Biochemist: The target is a DUF1255 family protein from Bacteroidota: MFKLRRYHGDRVQSLTYEQNGEAASVGIMSPGEYEFGAMEKETTTVCSGEIAVKVGNETEWKTYKKGETFVVPSHTNFKMKVTGMSTYFCKYGE

The starting antibody Fv, numbered sequentially along each chain, is: VH: QVQLVQSGAEVKKPGASVKVSCKASGYTPDYFIDNWVRQAPGQGLEWMGEIYNLEGLTYYDEKFQGRVTMTRDTSISTAYMELSRLRSDDTAVYYCARLEIDGGLSFSYWGQGTTVTVSS VL: DIQMTQSPSFLSASVGDRVTITCRASQSIRSHLAWYQQKPEKAPKRLIYKASTLASGVPSRFSGSGSGTEFTLTISSLQPEDFATYYCQQRTRLDVTFGQGTKLEIK

Backbone model:
Amino acid sequence: MFKLRRYHGDRVQSLTYEQNGEAASVGIMSPGEYEFGAMEKETTTVCSGEIAVKVGNETEWKTYKKGETFVVPSHTNFKMKVTGMSTYFCKYGE
Amino acid sequence: QVQLVQSGAEVKKPGASVKVSCKASGYTPDYFIDNWVRQAPGQGLEWMGEIYNLEGLTYYDEKFQGRVTMTRDTSISTAYMELSRLRSDDTAVYYCARLEIDGGLSFSYWGQGTTVTVSS
Amino acid sequence: DIQMTQSPSFLSASVGDRVTITCRASQSIRSHLAWYQQKPEKAPKRLIYKASTLASGVPSRFSGSGSGTEFTLTISSLQPEDFATYYCQQRTRLDVTFGQGTKLEIK
């Protein structure tokens, strides 16, 4: 089973699933800037487009392109900014 | 420490709606998830749904989809749960419960509960 | 949904007894399990989280163990104030579910 998650007035949406105790999401983002929190470590790979990210107290955006991966530590807030439609794959946990 | 204080008991007729509030006082972390759990008389705990403070995400159990709305007013540190089209089997104590950054995916704090009685 | 099954549903024991309550998940939840104590007309109180971590202020006679699908709450020496209903709870990315509860009564 998977579940649809809708963020920020439906400008970001994902399908989240669990398999063998592991959780992951496939998501899509409309242009915009968004804030998120990570309860667990999140490992995110950009599938299409480009995603700029600021993790925690970072002051500079770092841009990730198709095939690139970024990590958000557990218990850490982060921001994502996209200028075009972008997609990602996120794994949760260590 | 956080304290969760809920609104008072409600008596409603079938078909009406109820809106229960849950006000947080004390330290407010940057990220938390407020949950609503109900308990019918003599029954176990039943999860209803959750609302994330940061992402604006709401997530409702299938049983309540279409009848429940969870919202927050950040300016007064208050979460709300509204249940519509009430029926007699919605008679229960409704709890808010907060999941915070301590890890464990569990509820660190619980409100005192709000009794909602639905009768004609 | 992930189903949580507690056993036993009802337990009668004496002060000083060692008490064991089991919770089984319908699929692996790793260690994402918590235990709660609820006394009549009171909100639940968290005892254990992450399967085995004792919550602040909870007496050390309470302990939790397990991972995957099988979990145990143990009270090493039952006290009169431990007379309550106990619930396990799981939370994953998909849902939150409680076990049906175990009512613990003093003989």

Structural biologist: All the structures and binding effects here are inferred by computation, not observed.

Biochemist: What does light R30Y do?

Structural biologist: This CDR-L1 arginine lies against target G21, hydrogen-bonds to its backbone and forms a salt bridge with target E40. Tyrosine is predicted to weaken binding. No reliable pose emerges, but losing a positive charge beside an acidic residue is a plausible cost.

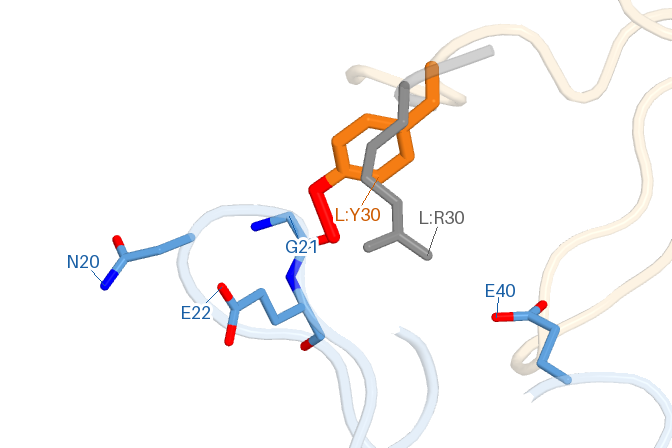
Light R30Y, with the old side chain gray, the new one orange, and target N20, G21, E22 and E40 blue. Throughout, dashed lines are the polar contacts of just the one model drawn; the description keeps to bonds found in a majority of the models.

Biochemist: And heavy G103K, in CDR-H3?

Structural biologist: The glycine has no lasting contact with the target, and lysine is expected to leave affinity about the same. It finds no partner either, which probably explains the indifference, although heavy L99 loses touch with target M39. The starting design remains the incumbent.

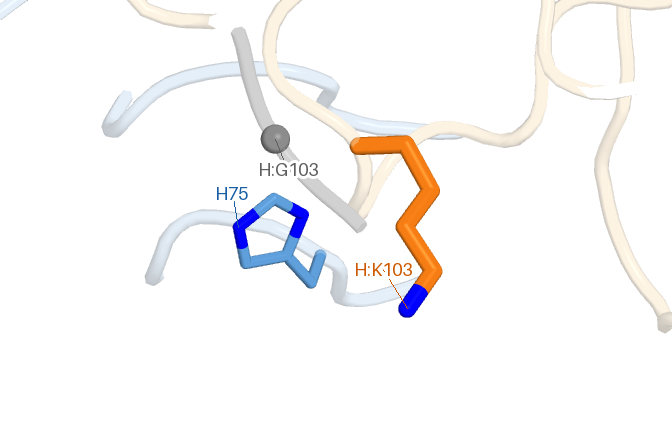
Heavy G103K, shown with target H75.

Biochemist: What about light T92R?

Structural biologist: This CDR-L3 threonine rests against target E18 and hydrogen-bonds to it. The replacement is predicted to diminish binding sharply, and the mutant cannot be placed with confidence. Arginine's charge would seem to suit glutamate, so I suspect it is too long for the space.

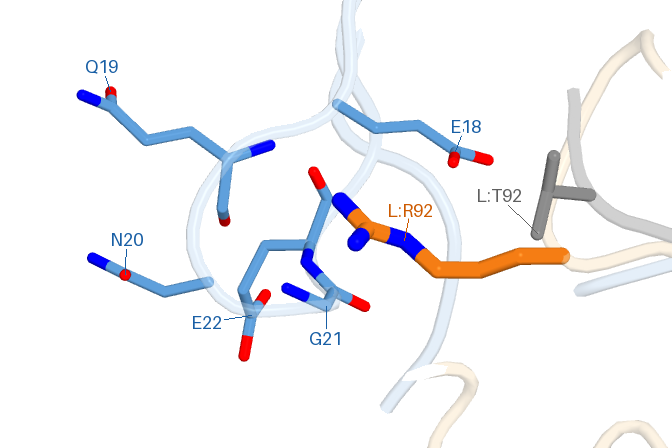
Light T92R, laid onto the earlier design's pose, with target E18, Q19, N20, G21 and E22.

Biochemist: How does heavy Y31D+I101L+L105Y with light R93Y fare?

Structural biologist: Heavy Y31 contacts target G37 and M39, heavy I101 meets target H75, and heavy L105 touches target M39. Light R93 lies against target T16, A23 and Y92, pairs with E40, and bonds through its backbone to R5 and E18. The combination is expected to reduce affinity. Without a dependable pose, I cannot apportion the loss among the four replacements.

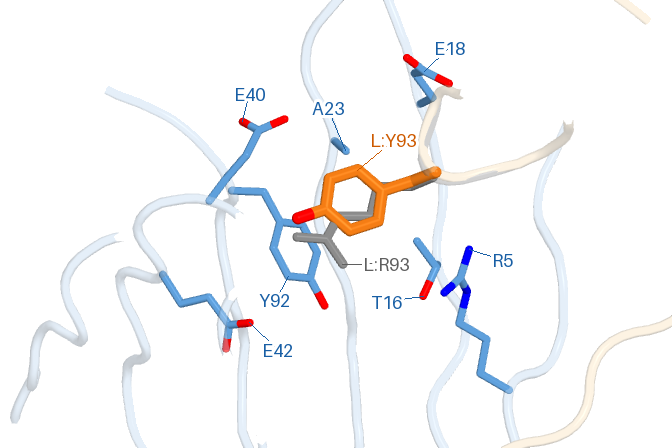
Light R93Y, with target R5, T16, E18, A23, E40, E42 and Y92.

Biochemist: And heavy I101L alone?

Structural biologist: The isoleucine touches target H75 and hydrogen-bonds to it through its own backbone. Predicted binding is essentially unchanged. Leucine touches target M39 and H75 without that bond, and heavy Y31 loses its hydrogen bond to target G37. Extra nonpolar contact may offset these losses. The incumbent stays.

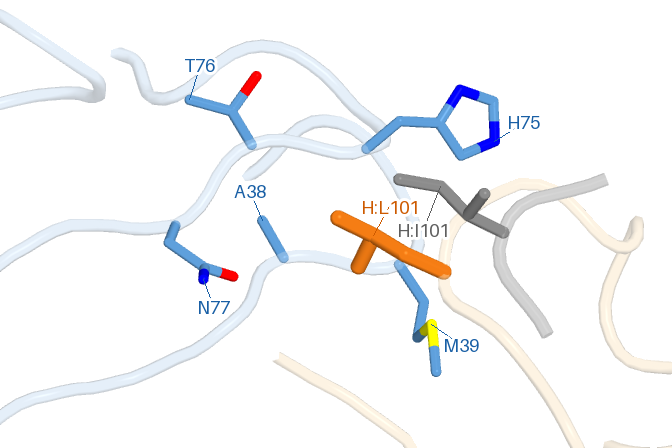
Heavy I101L, with target A38, M39, H75, T76 and N77.

Biochemist: What happens with heavy Y59F+G103A and light S28T+R93G?

Structural biologist: Heavy Y59 hydrogen-bonds to target K3, heavy G103 has no regular partner, light S28 grazes target G21, and light R93 makes the broad contacts I described. This mutant is predicted to weaken binding greatly and has no trustworthy pose. Removing the tyrosine hydroxyl or the whole arginine side chain could matter, but neither is isolated.

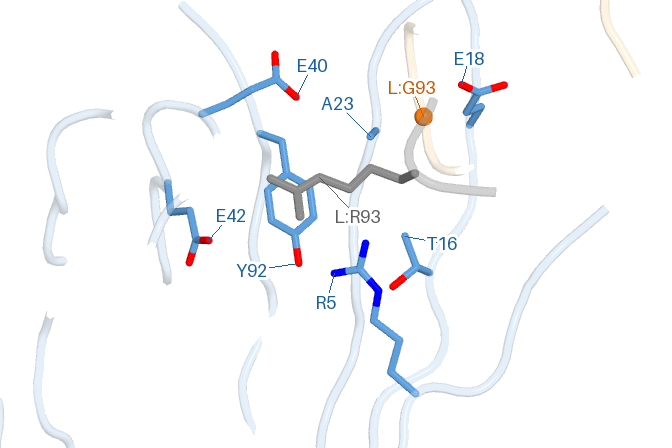
Light R93G, with target R5, T16, E18, A23, E40, E42 and Y92.

Biochemist: What about heavy E55Q, in CDR-H2?

Structural biologist: The glutamate sits against target Y7 and F36, pairs backbone to backbone with H8, and hydrogen-bonds to the backbone of G37. Glutamine is expected to reduce affinity. It settles on target H8 and E35, while heavy L54 leaves target F36 and heavy Y59 leaves target K3. The carboxylate's bond to G37 may help position the loop.

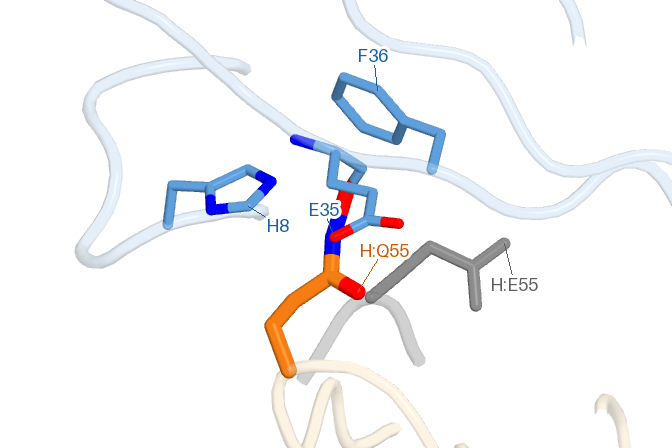
Heavy E55Q, with the old binder laid onto the new pose, beside target H8, E35 and F36.

Biochemist: And next door, heavy G56E?

Structural biologist: That glycine makes no consistent contact. Glutamate is predicted to strengthen binding substantially, so this mutant becomes the incumbent. The new residue lies against target H8, probably extending the interface where glycine had no side chain to offer, though that contact alone hardly explains so large a gain.

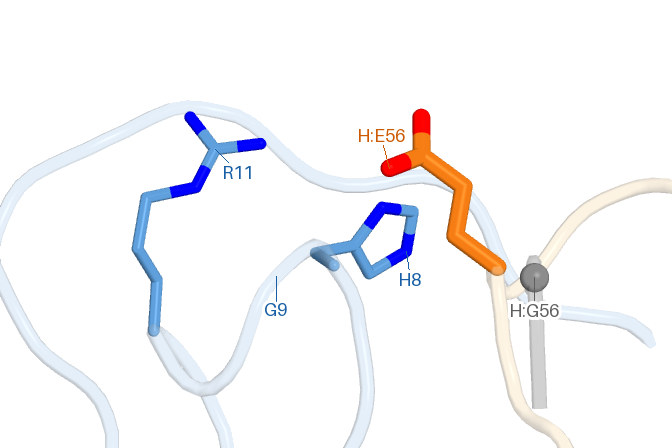
Heavy G56E, with target H8, G9 and R11.

Biochemist: On that background, what does heavy Y52R do?

Structural biologist: This CDR-H2 tyrosine hydrogen-bonds to target R5. The replacement is predicted to boost binding and is carried forward. Local chemistry does not explain it, since the arginine puts a like charge near R5. The benefit may be indirect: heavy E56 gains a backbone pairing with target H8, heavy I101 reaches target T76, and heavy D102 meets target H75.

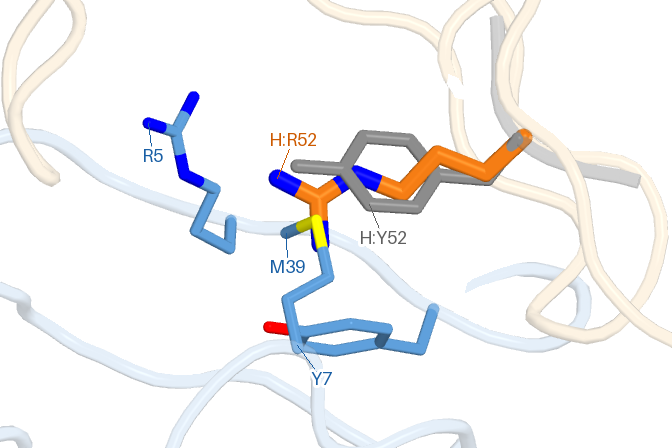
Heavy Y52R, with target R5, Y7 and M39.

Biochemist: How about heavy L57S+L105G with light H32R+R93Y?

Structural biologist: Heavy L57 lies along target R5, R6 and Y7, and heavy L105 touches target M39. Light H32 only brushes target E40, while light R93 forms a salt bridge with it and touches target T16 and Y92. Together the replacements are expected to enhance affinity, and all four enter the incumbent.

Heavy S57 hydrogen-bonds to the backbone of target R6 and still touches Y7. Heavy G105, Y31 and I33 no longer reach target M39. Light R32 forms salt bridges with target E18 and E40 and bonds to the G21 backbone. Light Y93 keeps the backbone bonds to target R5 and E18 and rests against A23, E40 and Y92. Heavy E50 also pairs with target R5, and light R30 trades target E18 for E22. Better charge pairing may outweigh the lost packing, but no single replacement can take the credit.

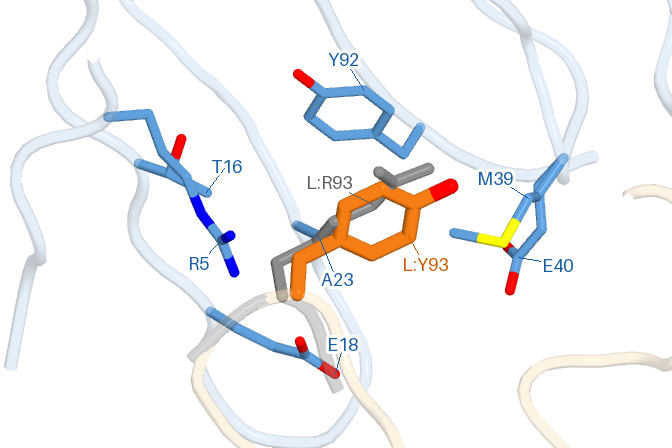
Light R93Y, with target R5, T16, E18, A23, M39, E40 and Y92.

Biochemist: What does heavy E55H do?

Structural biologist: The glutamate still touches target Y7 and F36 and bonds to the backbones of H8 and G37. Histidine is predicted to diminish binding severely. It touches target Y7, H8 and F36 but makes neither bond, and heavy E56 loses hold of H8. Packing alone apparently cannot replace those hydrogen bonds.

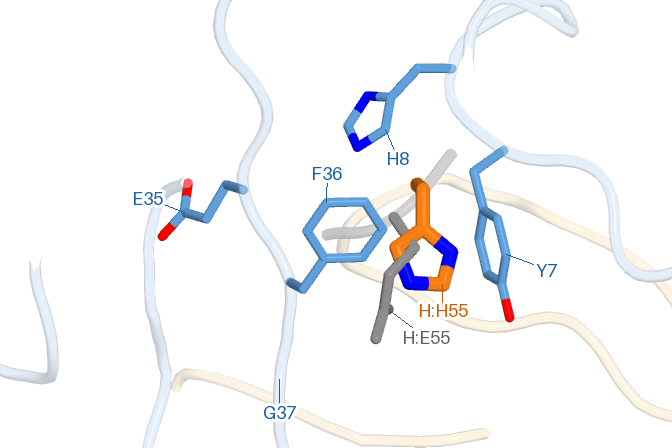
Heavy E55H, with target Y7, H8, E35, F36 and G37.

Biochemist: And heavy Y31T+E55Q+I101L+D102R?

Structural biologist: Heavy Y31 touches target G37, and heavy E55 sits as just described. Heavy I101 spans target G37, A38, M39, H75 and T76, and heavy D102 touches H75. The set is expected to reduce affinity. Threonine gains a hydrogen bond to target N77 and arginine one to H75, but leucine loses T76 and glutamine loses the G37 bond. That last loss echoes the other heavy E55 replacements, though its share here is uncertain.

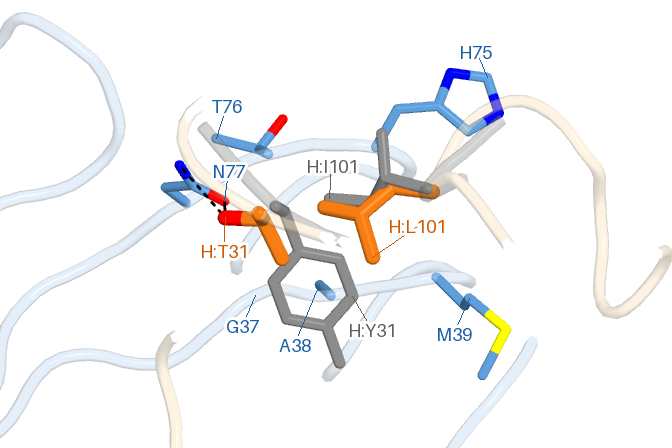
Heavy Y31T+I101L, with target G37, A38, M39, H75, T76 and N77.

Biochemist: What about light R32S?

Structural biologist: This CDR-L1 arginine bridges target E18 and E40 and bonds to the G21 backbone. Serine is predicted to weaken binding. It makes no sustained contact, and light Q27 and S28 lose their hold on target N20 and G21. A long, positive side chain seems both to satisfy the acidic patch and to steady its own loop.

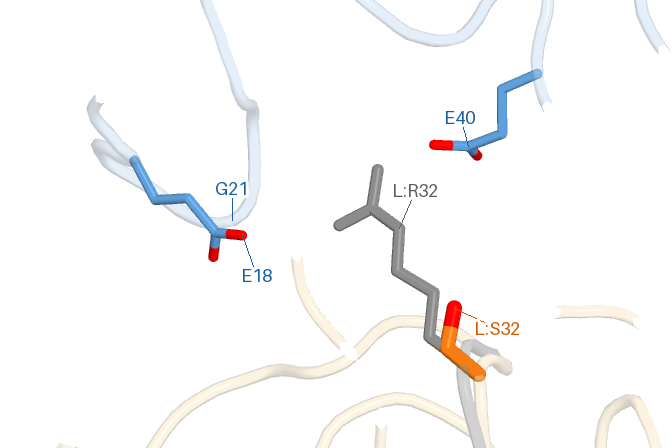
Light R32S, with target E18, G21 and E40.

Biochemist: And heavy S57V?

Structural biologist: The serine bonds to the backbone of target R6 and touches Y7. Valine is expected to reduce affinity. It touches both but lacks the hydrogen bond. Heavy E50 also loses its salt bridge to target R5, and heavy E56 its backbone pairing with target H8. Leucine lacked serine's bond too, suggesting that a small hydroxyl-bearing residue suits this strand.

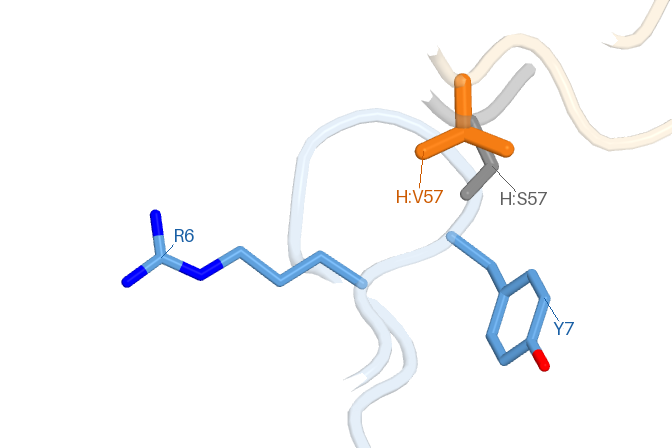
Heavy S57V, with target R6 and Y7.

Biochemist: How does heavy I101P with light R30S+L94R+D95E fare?

Structural biologist: Heavy I101 covers the patch around target M39 and H75, and light R30 engages target G21 and E22. Light L94 rests on target Y17 and E18, while light D95 skims target K3. This mutant is predicted to diminish binding greatly. Proline retains only M39 and H75, serine has no stable contact, and the new arginine presses against the positive target R5. Lost contacts and repulsion probably outweigh the glutamate's new salt bridge to K3, but the effects cannot be separated.

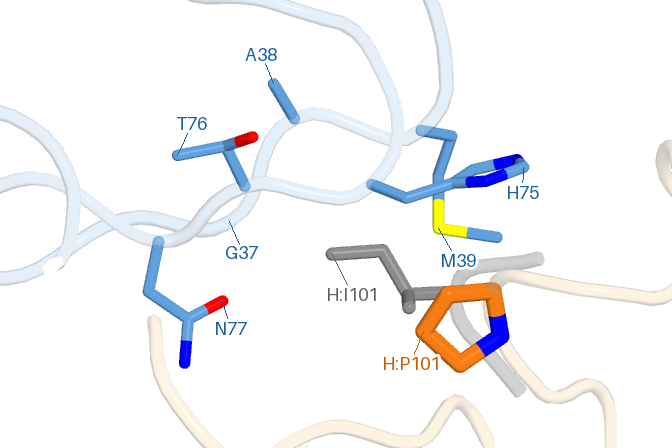
Heavy I101P, with target G37, A38, M39, H75, T76 and N77.

Biochemist: And light R91H, in CDR-L3?

Structural biologist: The arginine only grazes target M39. Histidine is expected to leave affinity much as it is, so the incumbent stays. It has no steady partner, while light Y93 gains a hydrogen bond to target E40 and heavy Y59 loses target R5. The position seems peripheral.

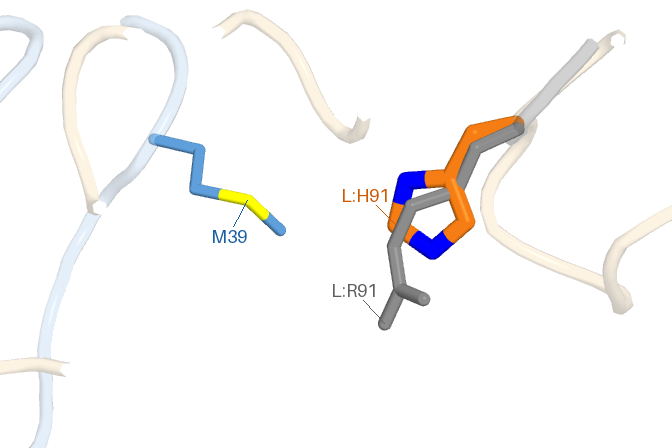
Light R91H, shown with target M39.

Biochemist: Which design comes out best overall?

Structural biologist: The one carrying heavy Y52R+G56E+L57S+L105G and light H32R+R93Y. Its interface is confidently modelled, and the replacements together are predicted to strengthen binding greatly over the start. Its sequence is: VH: QVQLVQSGAEVKKPGASVKVSCKASGYTPDYFIDNWVRQAPGQGLEWMGEIRNLEESTYYDEKFQGRVTMTRDTSISTAYMELSRLRSDDTAVYYCARLEIDGGGSFSYWGQGTTVTVSS VL: DIQMTQSPSFLSASVGDRVTITCRASQSIRSRLAWYQQKPEKAPKRLIYKASTLASGVPSRFSGSGSGTEFTLTISSLQPEDFATYYCQQRTYLDVTFGQGTKLEIK

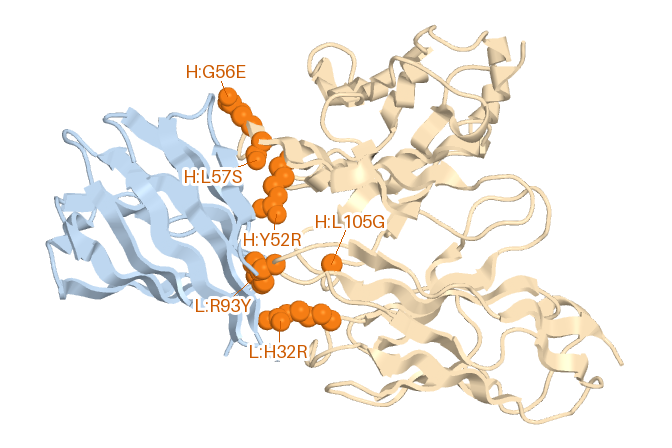
The whole final complex, with the target pale blue, the binder pale orange, and side chains that differ from the start as orange spheres.

Biochemist: So what does this target want from a binder?

Structural biologist: The predictions favor a CDR-H2 that hydrogen-bonds to the target's backbone at R6, H8 and G37, with glutamates at heavy 55 and 56 and serine at heavy 57. Arginine is preferred to tyrosine at heavy 52, for unclear reasons.

Across target E18, E22 and E40, they favor arginines at light 30 and 32 and a compact threonine at light 92. The best model also has tyrosine at light 93 and leucine at light 94, though neither is assessed alone. Target M39 and H75 suit a branched nonpolar residue at heavy 101.

They argue against glutamine or histidine at heavy 55, valine at heavy 57, and removing either CDR-L1 arginine. Positive charge also needs careful placement: arginine at light 92 is predicted to weaken binding sharply, even with target E18 beside it.